Designing a minibinder against a RelE/ParE family toxin

The surface our binder covers is a patch of beta strands, with tryptophan and leucine side chains in the middle and acidic and polar residues around the rim. It belongs to a type II toxin-antitoxin system RelE/ParE family toxin from Nitratireductor.

Target sequence: MALKVKFESADEFKLAWADYGLSEDALSLLKRNIARNPVIGKASKNDPQIRRCRFRQHVVAYTVLDTNLDKGEVVIWLLNVTPAQEPQSALGRWSRRALAGAAWVMRFRRGDLPGDDDDE

Starting minibinder, 71 residues: QSKPAEFRNSALIKTLIAIRNNPEYEGIGFDQLNEIAREVRAKLKENPDVTSEKEVKRLVEEVMAEVLARQ

A model of the two together, with the target as the first chain:
């Protein structure tokens, strides 16, 4: 059977999401995107348990907790949201629709945030 | 300036993840982790001299002991 995915949110994530004016509908979409592919965010070289994925004009940091994997359950812990340093490309709009109704487009989701050694 | 704050927040988050993944602390829930994070962030604001990952980890452990003792 497919894994059950639960979400937990850090206080920092909740406050930042609200401060940026992001809606509950946007949060539901974010959760759906991550639940379909928990490794959609790029893992940091320095902190490989922390993944970052682009969502609109922001970057969401989260971790995947597998402590209940023996029960078939994974917890996504939403940690923070920060502004993206570059505009989301037109291909990003297409990828959101593709994720909603189609198989994962590997080229864009794994590589759309080069999360290693940017200019700092 | 912003780099020290980013570093301390990263060290805090990494330590909380390690606590969550540690079988010794299996009973700690996400509400308690949020409480620990709030208190550590408050203490970091009061103590700008805390700048190393080791110091942040020690502070997290102290706050965790206090939070668990209130249970």

The binder's first helix lays Ile13, Leu16 and Ile17 on this patch. Its second sets Phe30 and Leu33 against target Trp77, and pairs Arg38 and Arg41 with target Asp11 and Glu12. All structures and outcomes here come from computation, and none from experiment.

What is the expected effect of the binder swaps Glu6Lys/Ile17Lys/Ala37Tyr? They are expected to enhance binding. Where Ile17 rested against target Gln49, Thr63 and Trp77, lysine hydrogen-bonds to the first two and to the backbone of target Val64. Tyr37 reaches target Ala10, Trp77 and Leu79, where alanine had no lasting contact, while Lys6 only grazes target Asp47. The gains plausibly outweigh the losses as the binder shifts, including Lys14's salt bridge to target Asp47. All three swaps carry forward.

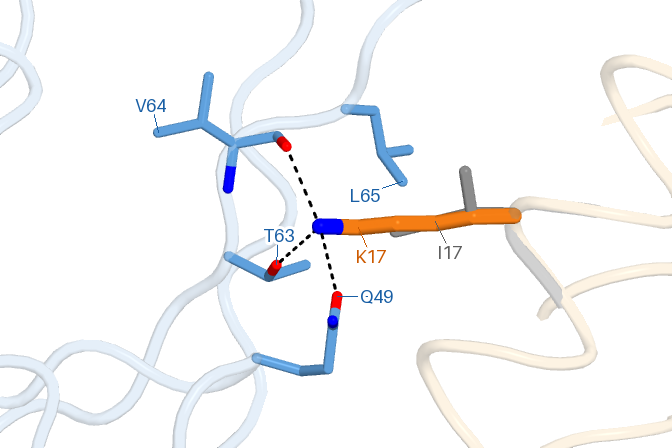
Ile17Lys, old side chain gray and new orange, with target Gln49, Thr63, Val64 and Leu65 in blue. In every panel, a dashed line is a polar contact in that particular model; some don't hold up in repeat predictions, and the text doesn't count them.

How does Phe7Ile/Phe30Val/Leu33Met look for binding? Poor: predicted binding deteriorates. Phe30 spans target Glu8, Leu65, Val75 and Trp77, whereas valine reaches only Glu8. Met33 adds contact with target Leu65, apparently too little to compensate, and binder position 7 stays peripheral.

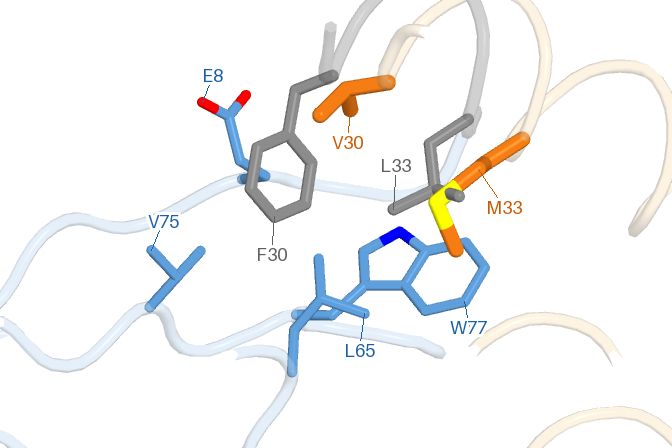
Phe30Val/Leu33Met with target Glu8, Leu65, Val75 and Trp77.

How does Lys6Ile/Lys14Met/Asn34Gln stack up against the best design so far? Far behind in predicted binding, with no reliable placement on the target. Asn34 had hydrogen-bonded to the target's Ser9 backbone and Trp77, and a longer amide may overshoot them. The first helix also loses two positive charges near an acidic rim.

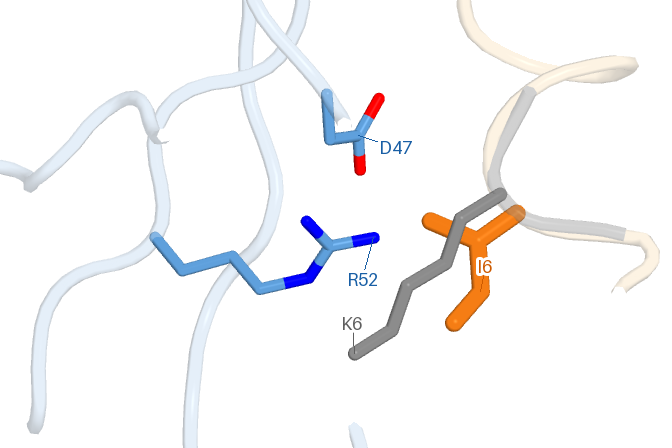
Lys6Ile on the earlier pose, with target Asp47 and Arg52.

How does Asn9Glu/Ser10Gly/Phe30Asp compare in affinity? It is predicted to fall far short, and its position is uncertain. Glycine cannot supply Ser10's side-chain hydrogen bond to target Asp47, and Asp30 would press a charge against target Leu65 and Trp77. Either could be costly.

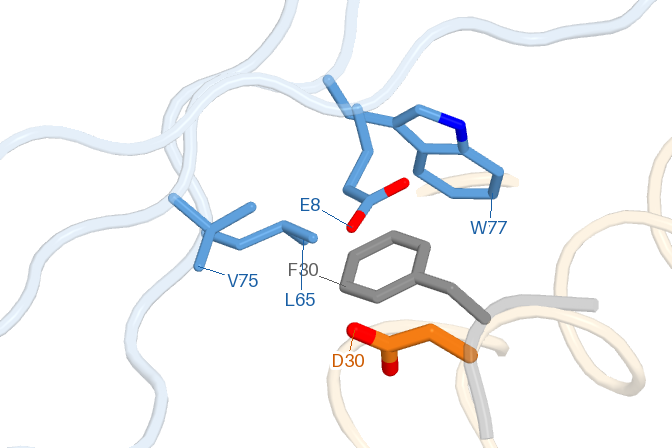
Phe30Asp on the earlier pose, with target Glu8, Leu65, Val75 and Trp77.

How does Lys17Glu/Phe30Trp/Tyr37Ile change binding? It sharply erodes predicted binding. With no dependable structure, we can only infer why: glutamate cannot donate Lys17's hydrogen bonds, tryptophan may crowd position 30, and isoleucine lacks Tyr37's reach toward target Leu79.

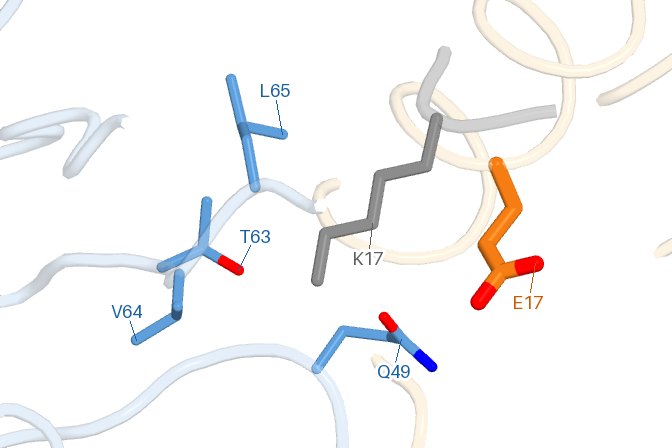
Lys17Glu on the earlier pose, with target Gln49, Thr63 and Val64.

Does Lys6Glu/Lys17Arg/Asn34Asp hurt or help? It hurts badly in the prediction, leaving the complex unresolved. Arginine keeps the charge, but its broad tip may not fit between target Gln49 and Thr63. Aspartate keeps Asn34's size but trades a hydrogen-bond donor for a negative charge near target Asp11.

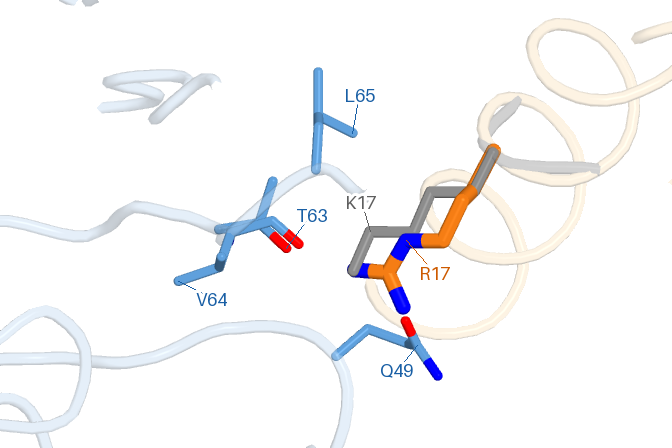
Lys17Arg on the earlier pose, with target Gln49, Thr63 and Val64.

What should we expect from Arg20Lys/Asn21Pro/Arg41Ala? Greatly diminished binding is expected, and no clear docking emerges. Alanine removes Arg41's salt bridge with target Glu12. Binder positions 20 and 21 only skim the target, but proline could distort the end of their helix.

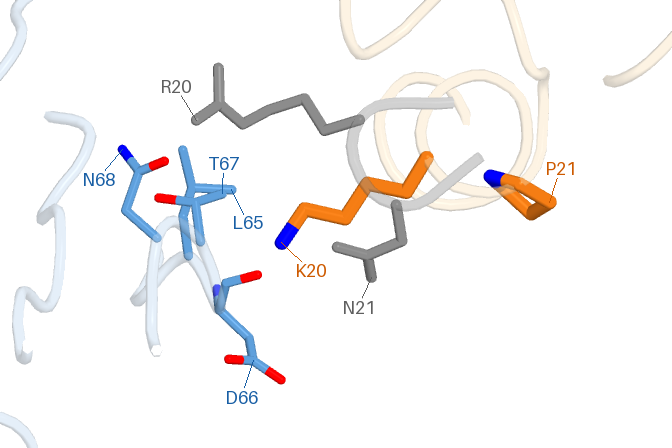
Arg20Lys/Asn21Pro on the earlier pose, with target Leu65, Asp66 and Thr67.

How does Ser10Gln/Arg20Glu/Phe30Tyr look? Very poor: modelled binding drops steeply, and the binder sits differently. Gln10 loses serine's hydrogen bonds to target Asp47 and Gln49, while Tyr30 leaves target Trp77 for Asp11, Val105, Phe108 and Arg109. New contacts, we see, need not mean a better interface.

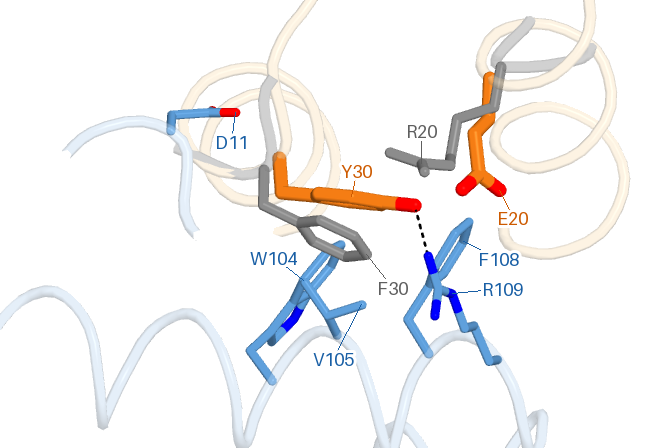
Phe30Tyr/Arg20Glu with target Asp11, Val105, Phe108 and Arg109.

Where does Lys6Arg/Phe7Tyr/Asn34Leu stand against the best design so far? Far behind in computed binding, without a trustworthy arrangement. The first two swaps are conservative and peripheral, so suspicion falls on Leu34, whose side chain cannot hydrogen-bond to target Ser9 or Trp77, though this candidate does not isolate it.

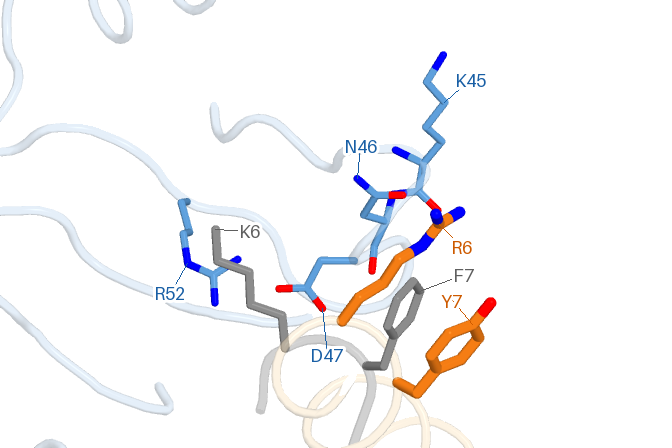
Lys6Arg/Phe7Tyr on the earlier pose, with target Asn46 and Asp47.

How does the affinity of Lys17Ile/Tyr37Ala/Lys45Ala compare? It is predicted to fall short. Ile17 makes nonpolar contacts in place of lysine's hydrogen bonds, and Ala37 lets go of target Ala10, Trp77 and Leu79. Binder position 45 has no lasting contact either way, which suggests that Lys17, Tyr37 or both drove the earlier gain.

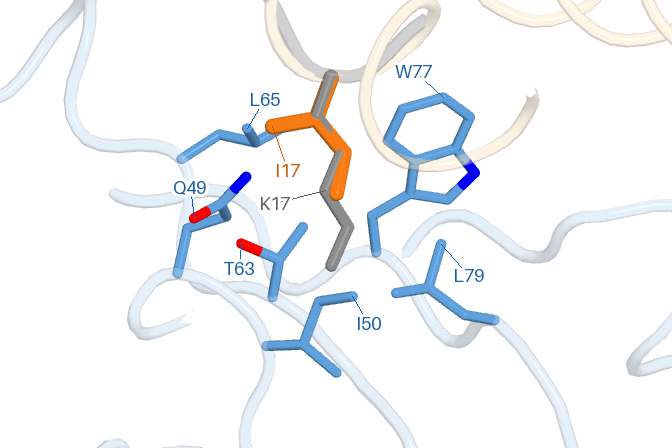
Lys17Ile with target Gln49, Ile50, Thr63 and Trp77.

What does Lys3Glu/Asn9Gln/Leu16Lys do to binding? It severely erodes modelled binding, and the binder finds no definite seat. Its positions 3 and 9 had little or no contact, but Leu16 lay against target Trp77, where a charged group is probably expensive to bury.

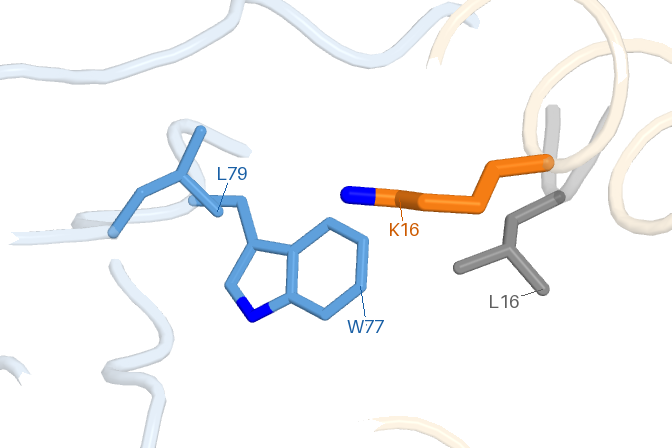
Leu16Lys on the earlier pose, with target Trp77 and Leu79.

Is Ile13Lys/Leu16Phe/Asn34His a help or a hindrance? A large hindrance to predicted binding, with no credible complex. Ile13 had nestled among target Gln49, Ile50, Thr63 and Leu79, an unlikely home for a charge. The new rings at binder positions 16 and 34 might also crowd target Trp77.

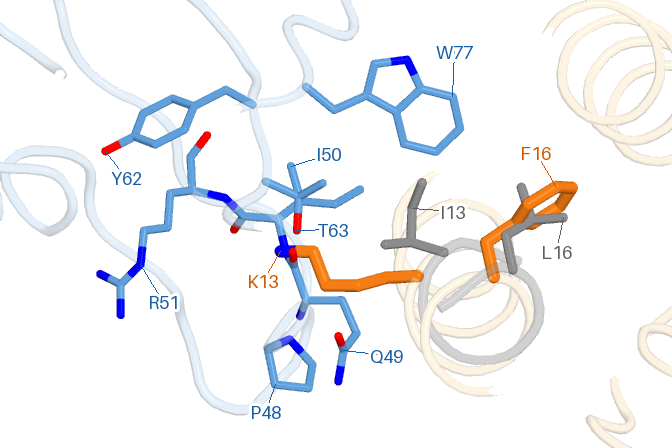
Ile13Lys/Leu16Phe on the earlier pose, with target Gln49, Ile50, Thr63 and Trp77.

What is the expected effect of Phe7Asn/Ile13Leu/Tyr37Val? Binding is expected to diminish greatly, and the placement becomes unreliable. Valine is probably too short to replace Tyr37 across target Ala10, Trp77 and Leu79. Leucine keeps binder position 13 nonpolar, but its different branching may fit less well.

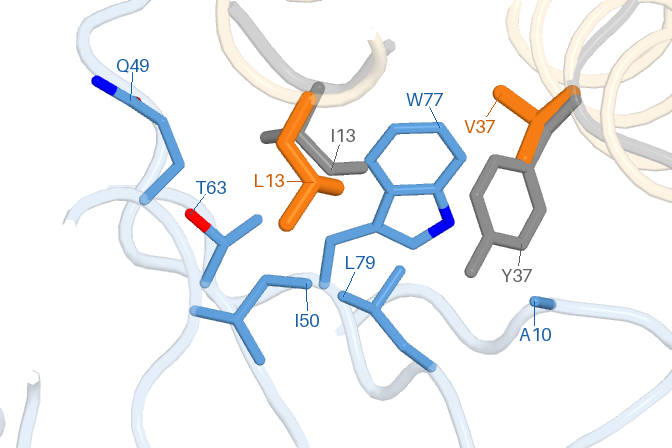
Ile13Leu/Tyr37Val on the earlier pose, with target Ala10, Ile50, Trp77 and Leu79.

How do things look for Ser10Ala/Asn34Gln/Tyr37Ala? Very poor: computed binding deteriorates sharply, and no firm fit appears. The first helix loses Ser10's hydroxyl beside target Asp47, while the second loses Tyr37's ring and lengthens Asn34. Disturbing both helices together may be too much.

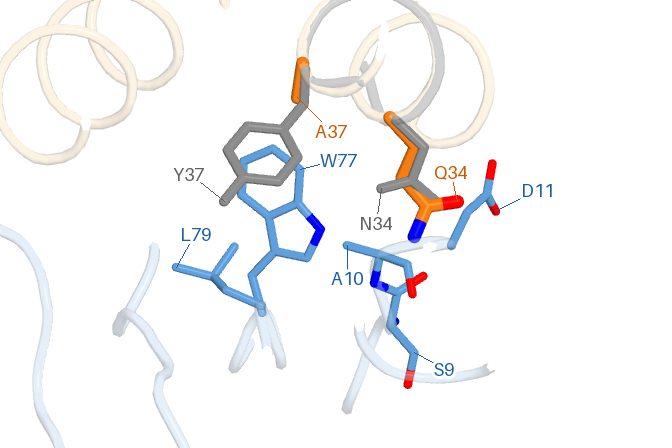
Asn34Gln/Tyr37Ala on the earlier pose, with target Ser9, Ala10, Trp77 and Leu79.

How does Lys14Gly/Lys17Ile/Tyr37Ala stack up? Far behind in predicted binding, with its docking in doubt. The same reversions at 17 and 37 cost less alongside Lys45Ala. That points to Gly14 as an added burden, perhaps because it gives up contact with target Gln49 and loosens the helix.

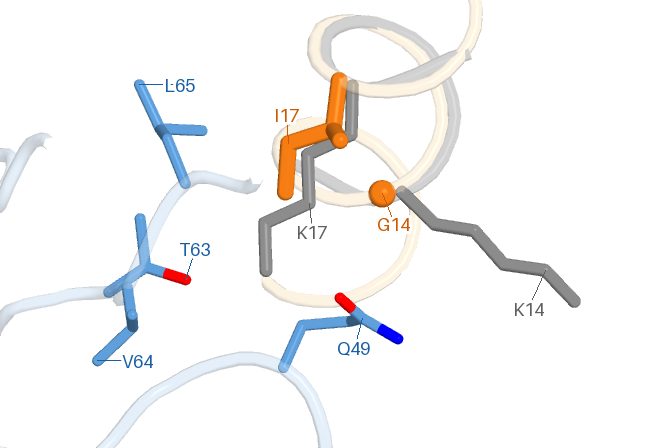
Lys17Ile/Lys14Gly on the earlier pose, with target Gln49, Thr63 and Val64.

How does Pro4Leu/Asn9Phe/Phe30Met compare with the best design so far? It outperforms it in predicted affinity. Asn9 merely brushed target Ile50, whereas phenylalanine lies against both Ile50 and Leu79, plausibly extending the nonpolar interface. Flexible Met30 loses target Val75 but keeps Glu8, Leu65 and Trp77, and Leu4 stays uninvolved. As the binder shifts, Tyr37 gains a hydrogen bond to target Glu12. The three swaps carry forward and share the credit.

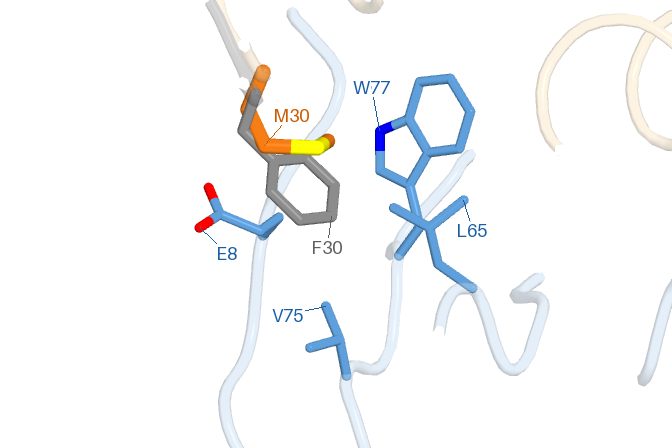
Phe30Met with target Glu8, Leu65, Val75 and Trp77.

How does Lys14Gly/Leu16Val/Lys45His change binding? It erodes it in the model. Gly14 retains only a trace of lysine's contact with target Gln49, Val16 still meets target Trp77, and binder position 45 remains out of contact. Glycine and valine also favor helices less than the residues they replace, which may contribute.

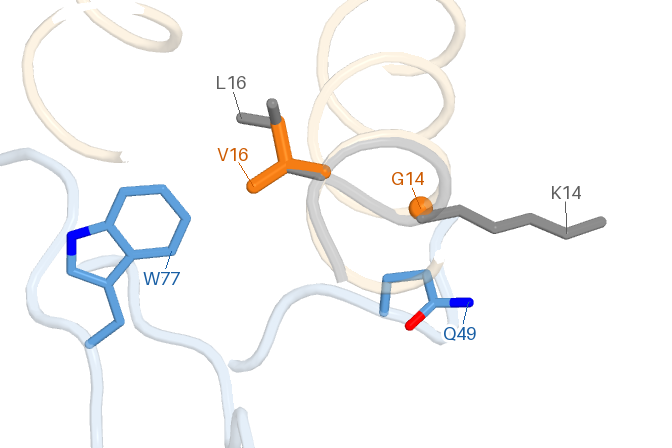
Leu16Val/Lys14Gly with target Gln49 and Trp77.

Does Asn21Arg/Ile36Met/Ser52Thr hurt or help? It helps predicted binding. Asn21 scarcely reached target Asp66, while the longer arginine hydrogen-bonds to the backbone of target Leu65. Binder positions 36, in the second helix, and 52, in a loop, have no lasting target contact before or after. Arg21 is thus the likeliest cause, though indirect effects remain possible. All three swaps are kept.

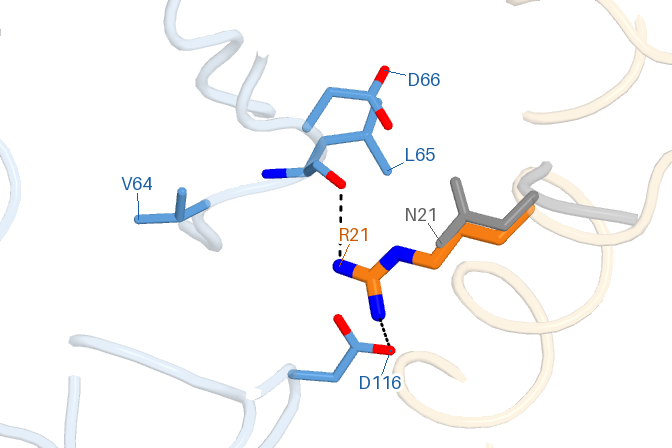
Asn21Arg with target Val64, Leu65 and Asp66.

That candidate is the best overall, with a confidently modelled interface and far better predicted binding than the start. It carries Pro4Leu/Glu6Lys/Asn9Phe/Ile17Lys/Asn21Arg/Phe30Met/Ile36Met/Ala37Tyr/Ser52Thr.

Final sequence: QSKLAKFRFSALIKTLKAIRRNPEYEGIGMDQLNEMYREVRAKLKENPDVTTEKEVKRLVEEVMAEVLARQ

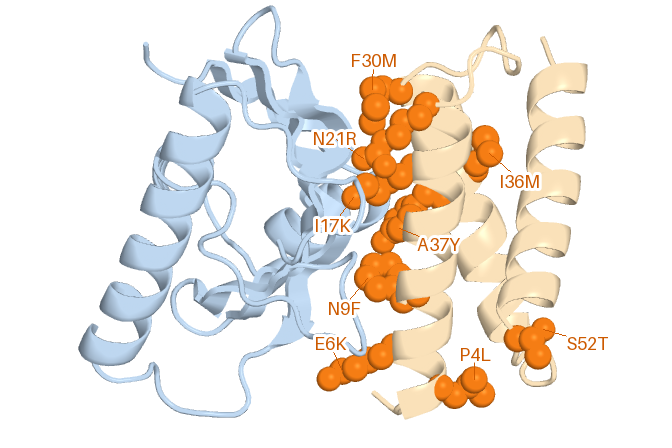
The final complex, target pale blue and binder pale orange, with side chains that differ from the start as orange spheres.

So what does this target want from a binder? The predictions favor nonpolar cover for its Ile50, Leu65, Trp77 and Leu79, supplied by binder Phe9, Ile13, Leu16 and Leu33, a long nonpolar side chain such as methionine or phenylalanine at 30, and tyrosine at 37.

Around that center they favor well-fitted hydrogen bonds: from binder Ser10 to target Asp47, Lys17 to target Gln49, Thr63 and Val64, Arg21 to the target's Leu65 backbone, and Asn34 to target Ser9 and Trp77. Binder arginines at 20, 38 and 41 meet the target's acidic Asp66, Asp11 and Glu12.

The predictions disfavor candidates with a charge at binder position 13, 16 or 30, small side chains at 30 or 37, glycine or proline in the contacting stretch of the first helix, or any of the replacements tried for Ser10 and Asn34. Because swaps always came in groups, each of these preferences is an inference.